Designing a minibinder against a DUF3368 domain-containing protein

The target is a DUF3368 domain-containing protein from Betaproteobacteria, and the sequence used may be just one domain of it.

Target sequence: MKLIVADAGPLIIFGRTCGIKLIRSVVSQILVPPAVLSECIADAAKPGARAILSALESGLLTRLNTADFTDTSREILLLDPGEKEAIAAAKFYGCTVLLDEVVGRSVAKTSGIPVTGSLGILLLAKEQGIVRTIEPIIAEWKTANYYLSDKLIDDFLKRAGEKMLATLTSSAIEFQKYQQ

Starting minibinder, 93 residues: SSGGGSDDDEEDAYAALRFFNRKLEEAKELEDNDEAYINFLEALMSLARIMLEEYKDVNEEYREAVEERLKEATEKYNKAKAKYEAKKRREGQ

Computed backbone of the complex, before any changes:
Amino acid sequence: MKLIVADAGPLIIFGRTCGIKLIRSVVSQILVPPAVLSECIADAAKPGARAILSALESGLLTRLNTADFTDTSREILLLDPGEKEAIAAAKFYGCTVLLDEVVGRSVAKTSGIPVTGSLGILLLAKEQGIVRTIEPIIAEWKTANYYLSDKLIDDFLKRAGEKMLATLTSSAIEFQKYQQ
Amino acid sequence: SSGGGSDDDEEDAYAALRFFNRKLEEAKELEDNDEAYINFLEALMSLARIMLEEYKDVNEEYREAVEERLKEATEKYNKAKAKYEAKKRREGQ
């Protein structure tokens, strides 16, 4: 992937955990529409906001100054403003949208827009040798209350050749400690 | 078109149905804004059709639930549209 338009959810969770740099390691440019940026930094005290602001200053993110990307899909009216702008911008630029919400993904697909998710970015980063494992990052996301379906998580872990270590019992964790 | 893995799409299908139900409830906030209400209901009808096609192989209970929601949105749309058009005829006289 060379160019993506990002929704706020993925930016926030990457910003507060494994970093925006990880996304940039597998994509050349990340476009951020105005409504998406507003959502990301609405409360500067919230986790991830500082990382997103820093990423803008360093050029890891590219701010879009307009939301005037017309999309005539009727069902787009139901989506949050960030999702609306991300889908419309991705259609305008002819690029992939980074989007995790189920209905937003369905709407984008129906509009002929390629869609990737946060787990897809992690898998791509592993496949390119940028990260050794993705399970610890997914475990961090669950601790941060970033909700992805367990089925989707299990599917991506299988594709990565991994499993959820957070499902290990205290006994298993203690055993693993002694196997160092 | 997304027949692959459709037996495993149940979680996503019901997430979409919960989204639909929330939006249908939100539509009540628009009832006094004729044109916005009509447009919102039309968007719900379009979404229901997308859900029926995308998750067609999930199970019959799901399909019936979405069809019931599509029927409800359509009935509200037809009523709101008829009311709106009658109002415009009165104002045009």

The target's site includes a helical stretch bearing Arg74, Glu75, Leu77 and Leu78, another bearing Val102, Val103, Ser106 and Thr110, and a mostly polar segment from Tyr147 to Leu152. All structures and binding changes here come from computation, and none has been measured.

Each trial makes replacements in the template, meaning the best design so far, and is judged against it. Residues belong to the binder unless identified as the target's.

Trial 1. Problem: How does Asp8Val/Ala15Glu/Asn39Tyr/Glu85Asp affect the starting design? Solution: Predicted binding is stronger, and this variant becomes the template. In helix 1, Ala15 only grazes target Val102, whereas the longer Glu15 rests against it, despite the like charge of target Glu101 nearby. Ser46 gains a hydrogen bond to target Glu75. Positions 8 and 39 remain marginal and 85 stays off the interface. Better packing may help, but no replacement is tested alone.

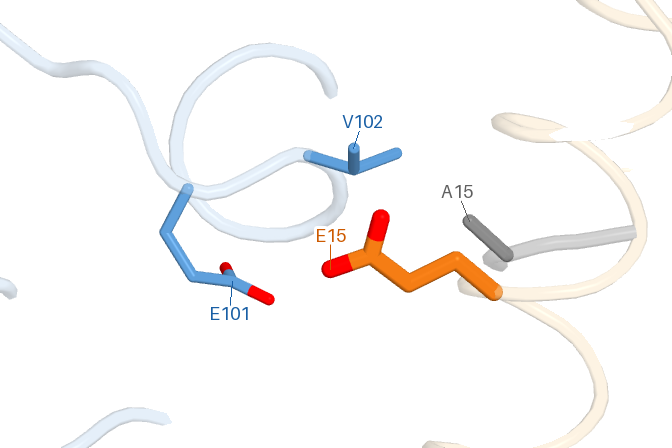
Ala15Glu beside target Glu101 and Val102, with the old side chain gray, the new one orange and target residues blue. Dashes in these pictures mark polar contacts in a single prediction; the text follows the consensus of the predictions, so the two can differ.

Trial 2. Problem: What follows from Ala43Met/Glu54Arg, both in helix 2? Solution: Predicted binding is much weaker, and no reliable complex emerges. In the template, Ala43 sits against target Leu77 and Leu78, while Glu54 hydrogen-bonds to target Ser106. Methionine may be too large for that spot, and arginine reverses the charge at 54. The template stays.

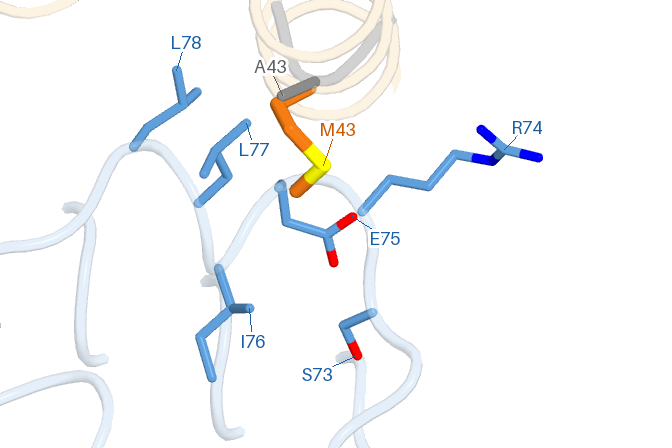
Ala43Met, laid onto the earlier pose, with target residues Ser73 to Leu78.

Trial 3. Problem: How does Ala43Leu/Glu54Asp fare at the same positions? Solution: The pair is predicted to be strongly deleterious and is dropped, again without a dependable structure. Leucine adds bulk where alanine already meets the target. Aspartate keeps the negative charge but may be too short to reach target Ser106. Either could be responsible.

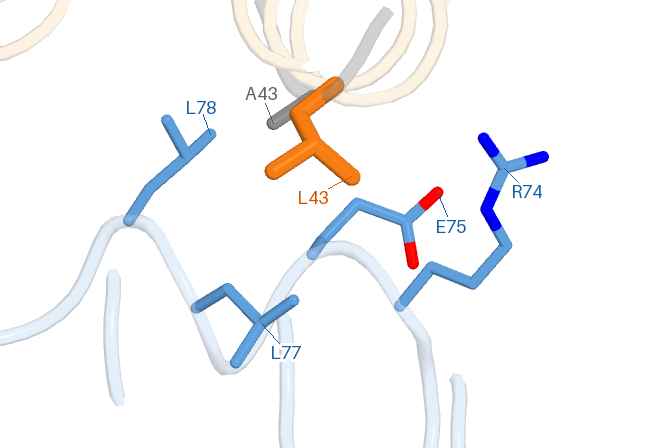
Ala43Leu with target Arg74, Glu75, Leu77 and Leu78.

Trial 4. Problem: What does Ser1Val/Glu15Val/Phe19Val/Ser46Arg do? Solution: It greatly weakens predicted binding, leaving the binder's placement uncertain and the template unchanged. Ser1 has no lasting contact to lose. However, Phe19 in helix 1 spans target Leu78 and Val103, which the smaller valine would struggle to do. Glu15's contact with target Val102 and Ser46's hydrogen bond to target Glu75 are also at risk.

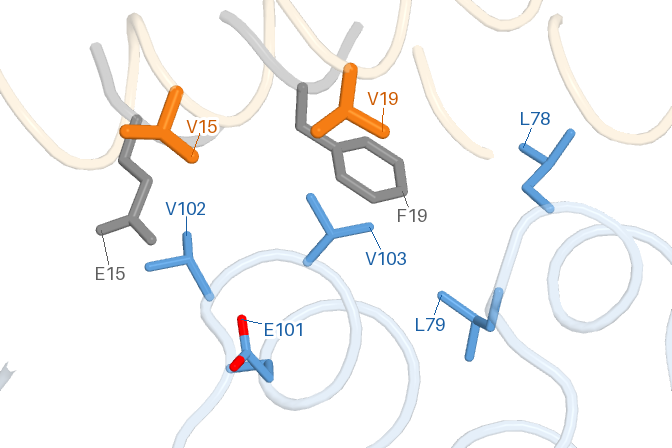
Phe19Val and Glu15Val with target Leu78, Leu79, Glu101, Val102 and Val103.

Trial 5. Problem: What is the effect of Glu11Phe/Phe19Met in helix 1? Solution: Predicted binding is far weaker, with no trustworthy model of the complex, so neither is kept. Glu11 lightly brushes target Ser149 and Asp150, polar neighbours that offer a phenyl ring little. Methionine at 19 remains hydrophobic but may not match the flat ring's fit against target Leu78 and Val103.

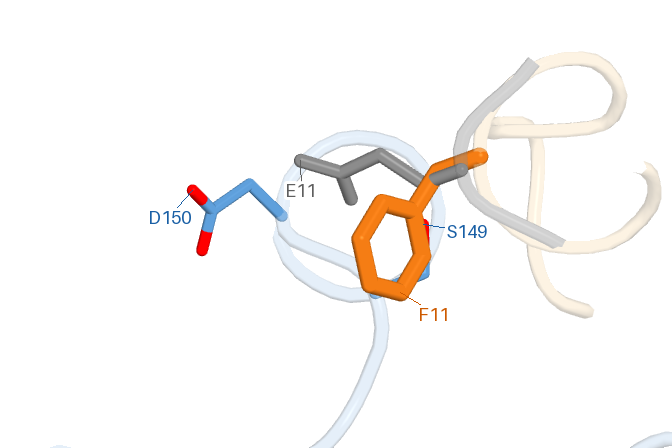
Glu11Phe, laid onto the earlier pose, beside target Ser149 and Asp150.

Trial 6. Problem: How does the binder respond to Tyr55Trp/Val58Ala? Solution: The pair is predicted to be beneficial and joins the template. Tyr55 in helix 2 only skims target Val102 and Ser106, while tryptophan's larger ring settles onto Val102. Asp12 also gains a hydrogen bond to target Tyr147. Loop position 58 has no steady contact either way, so tryptophan is the likelier contributor, though this is an inference.

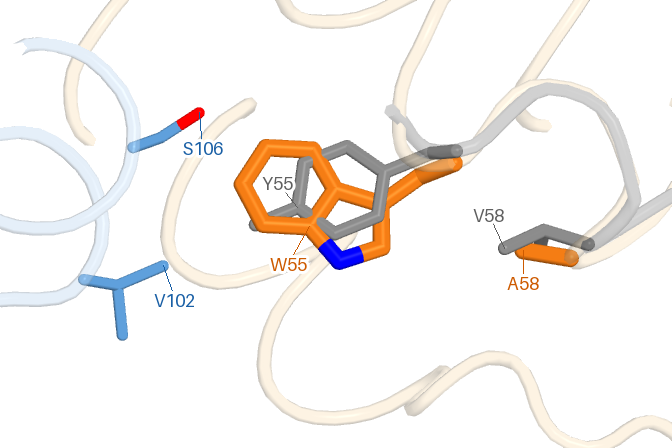
Tyr55Trp and Val58Ala with target Val102 and Ser106.

Trial 7. Problem: What comes of Asp9Asn/Phe19Val/Glu42Phe/Ile50Leu? Solution: Predicted binding is much weaker, and the template stands. Asn9 preserves aspartate's contacts, but Val19 keeps only target Val103 and loses target Leu78. In helix 2, Phe42 touches target Arg74 without glutamate's salt bridge, and Leu50 trades target Glu75 for target Ser106. Glu54's hydrogen bond to that serine disappears. Gains elsewhere, including a salt bridge from Lys23 to target Asp80, apparently cannot compensate.

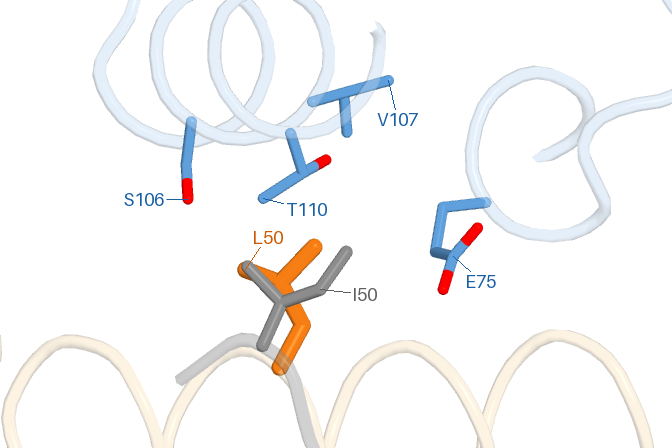
Ile50Leu among target Glu75, Ser106, Val107 and Thr110.

Trial 8. Problem: Where does Phe40Tyr/Ala43Ser/Ile50Ala/Lys83Glu lead? Solution: The set is predicted to be highly deleterious and is discarded. Tyr40 still meets target Leu78, but Ser43 gives up alanine's contacts with target Arg74 and Leu77, and the short Ala50 no longer reaches target Thr110. Phe19 and Leu47 both lose target Leu78. Position 83 is off the interface, so poorer packing around that leucine is a plausible cause.

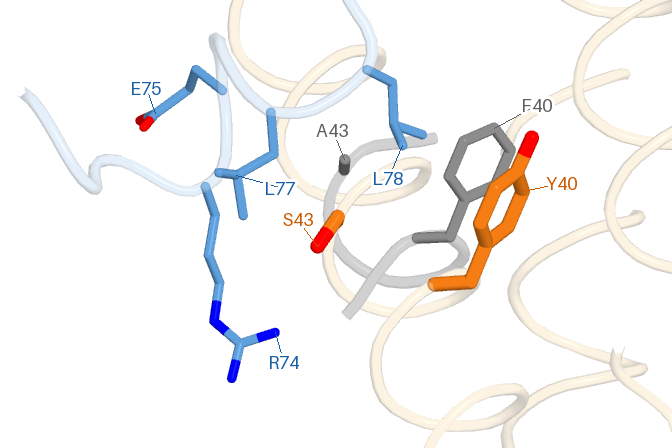
Ala43Ser and Phe40Tyr with target Arg74, Glu75, Leu77 and Leu78.

Trial 9. Problem: What happens with Glu11Asp/Lys23Gln/Glu42Gln/Leu44Ile? Solution: Predicted binding weakens sharply, so the template is retained. Gln23 keeps lysine's hydrogen bond to the backbone of target Leu78, and Ile44 still touches that residue. However, the shorter Asp11 loses target Tyr147, as do Asp12 and Glu15. Uncharged Gln42 cannot form the salt bridge to target Arg74, and Trp55 leaves target Val102. Conservative replacements may add up to a large cost.

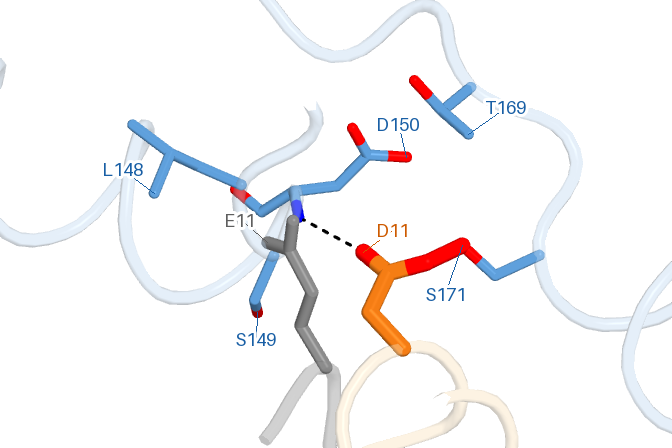
Glu11Asp, with the old binder laid onto the new pose, near target Leu148, Ser149 and Asp150.

Trial 10. Problem: What should be expected of Asp7Glu/Ala43Gly? Solution: The pair is predicted to be neutral and is not adopted. Loop position 7 loses its backbone hydrogen bond to target Lys151. Gly43 makes only faint contact where alanine lies snugly, while Tyr39 moves against target Arg74, perhaps compensating. Beside trials 2 and 3, this suggests that position 43 accepts shrinking more readily than growth.

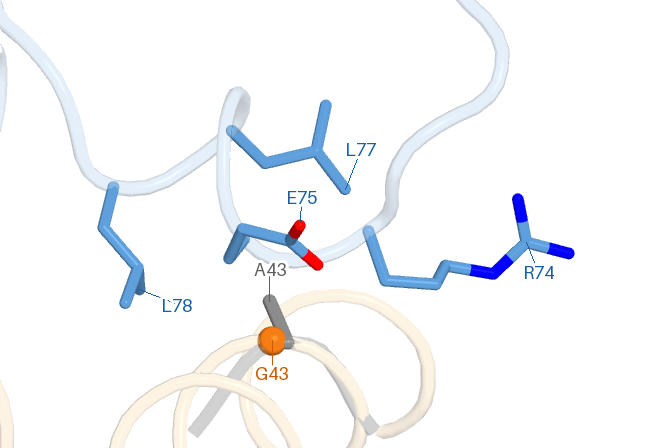
Ala43Gly facing target Arg74, Glu75, Leu77 and Leu78.

Trial 11. Problem: What does Asp12Gln/Ile38Val bring? Solution: Predicted binding is essentially unchanged, and so is the template. In helix 1, Gln12 maintains the contact with target Val102 but lacks aspartate's hydrogen bond to target Tyr147. Glu11 now bonds to that tyrosine, which may offset the loss. Position 38 has no lasting target contact.

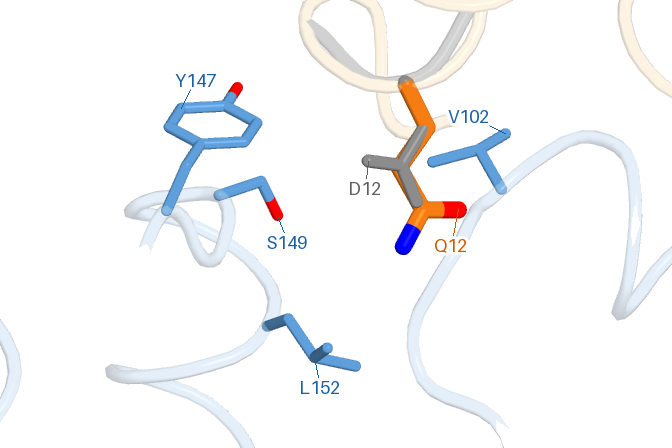
Asp12Gln with target Val102, Tyr147, Ser149 and Leu152.

Trial 12. Problem: How does Asp7Gln/Phe19Asn/Phe40Tyr/Glu42Arg compare? Solution: Predicted binding is far weaker and the binding mode is unresolved, so the variant is set aside. Polar asparagine is a poor chemical match for Phe19's partners, target Leu78 and Val103. Arginine at 42 would face target Arg74 with a like charge in place of a salt bridge. Both are plausible liabilities, inseparable here from the changes at 7 and 40.

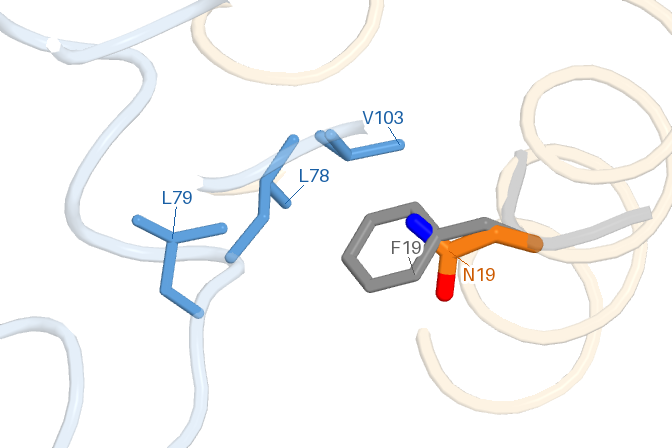
Phe19Asn, laid onto the earlier pose, with target Leu78, Leu79 and Val103.

Trial 13. Problem: What results from Asp12Tyr/Phe19Ser/Leu44Phe/Ile50Val? Solution: This combination is predicted to be strongly deleterious, yields no convincing complex and is not kept. Ser19 and Val50 remove hydrophobic surface from positions facing target Val103 and Thr110, respectively. Tyr12 and Phe44 add rings beside target Val102 and Leu78. Gaps and crowding may both contribute.

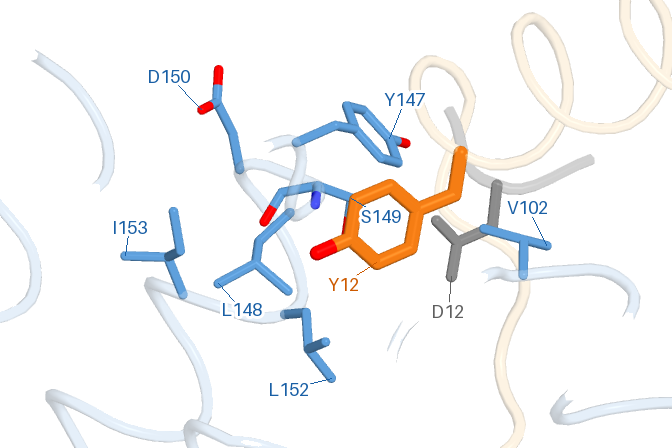
Asp12Tyr, laid onto the earlier pose, with target Val102 and Tyr147 to Asp150.

Trial 14. Problem: What is the consequence of Ser6Leu/Leu44Lys? Solution: Predicted binding is much weaker, and the template carries on. Loop position 6 swaps a glancing contact with target Lys151 for equally faint ones with target Arg105 and Lys109. Lys44 still touches target Leu78 but brings a charge to a hydrophobic patch, a likely penalty. Asp12 and Glu15 lose target Tyr147, and Glu54 loses its bond to target Ser106.

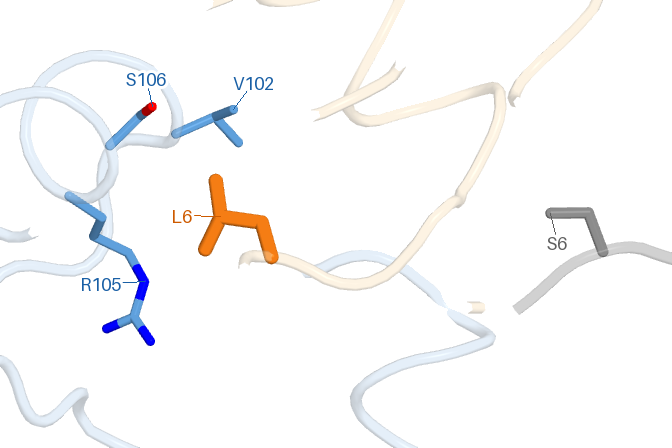
Ser6Leu, with the old binder laid onto the new pose, near target Val102, Arg105 and Ser106.

Trial 15. Problem: How does Ser6Gly/Val8Asp/Glu54Gln/Trp55Tyr turn out? Solution: The variant is predicted to be very deleterious and is passed over. Gln54 keeps the hydrogen bond to target Ser106. Tyr55 bonds to it too, but surrenders tryptophan's packing on target Val102. Positions 6 and 8 drift from target Lys151, while Asp9 and Glu11 lose hydrogen bonds to target Ser149 and Asp150. Loosening of the N-terminal region may therefore share the blame.

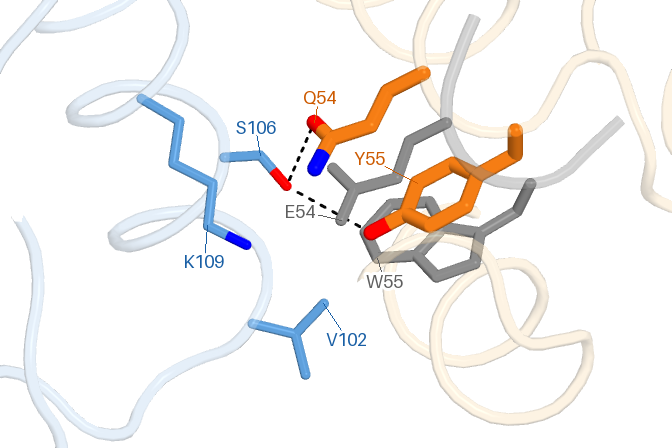
Glu54Gln and Trp55Tyr with target Val102, Ser106 and Lys109.

Trial 16. Problem: What does Asp12Gln/Lys28Gly do to the template? Solution: Predicted binding is weaker, so it is not carried forward. Gln12 again lacks the bond to target Tyr147. Asp9 and Glu11 lose hydrogen bonds to target Ser149 and Asp150, although Val8 gains contact with target Lys151 and Leu152. Since Asp12Gln is tolerated in trial 11, suspicion falls on Gly28, which has no steady target contact but could destabilize helix 1.

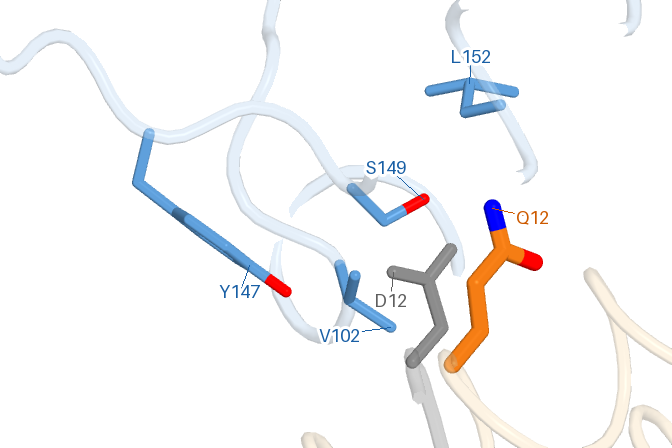
Asp12Gln near target Val102, Tyr147, Ser149 and Leu152.

Trial 17. Problem: What is the effect of Glu11Ile/Asp12Ala/Ala16Lys/Ile50Ser? Solution: Predicted binding is far weaker, and the template remains. The binder shifts on the target. Ile11 and Ala12 lose hydrogen bonds to the backbone of target Asp150 and to target Tyr147, respectively, and Ser50 abandons isoleucine's packing on target Glu75 and Thr110. Lys16 improves on alanine's faint contacts, meeting target Val102 and bonding to target Ser106, but apparently this is not enough.

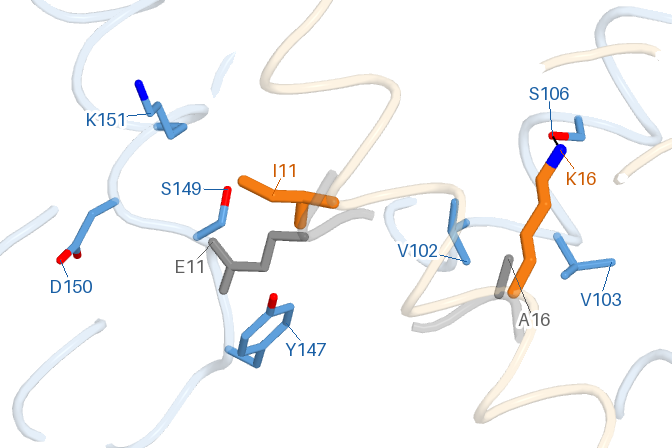
Glu11Ile and Ala16Lys with target Val102, Ser106, Tyr147, Ser149 and Asp150.

The best design overall is that of trial 6, carrying Asp8Val/Ala15Glu/Asn39Tyr/Tyr55Trp/Val58Ala/Glu85Asp. Its predicted binding is stronger than the starting design's, and its interface is modelled with confidence.

Final sequence: SSGGGSDVDEEDAYEALRFFNRKLEEAKELEDNDEAYIYFLEALMSLARIMLEEWKDANEEYREAVEERLKEATEKYNKAKAKYDAKKRREGQ

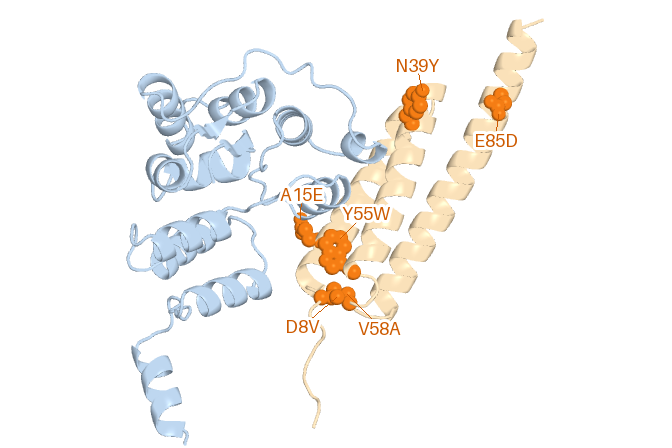
The final complex, with the target pale blue, the binder pale orange and side chains that differ from the start as orange spheres.

What does this target want from a binder? The predictions favor hydrophobic cover for target Leu78 and Val103, supplied by Phe19, Phe40, Leu44 and Leu47, with a small residue at 43. They also favor isoleucine at 50 against target Glu75 and Thr110, and tryptophan at 55 and glutamate at 15 against target Val102.

Around this core, the favored pattern is polar. Glu42 pairs with target Arg74, Lys23 bonds to the backbone of target Leu78, and Glu54 bonds to target Ser106. Asp9, Glu11 and Asp12 hydrogen-bond to the target segment from Tyr147 to Asp150, though glutamine can be tolerated at 12.

The predictions argue against replacing Phe19, enlarging Ala43, shrinking Ile50, putting a charge at 44, removing the negative charge at 42 or placing glycine within helix 1. Because every trial combines replacements, these preferences are inferred from patterns rather than established for single positions.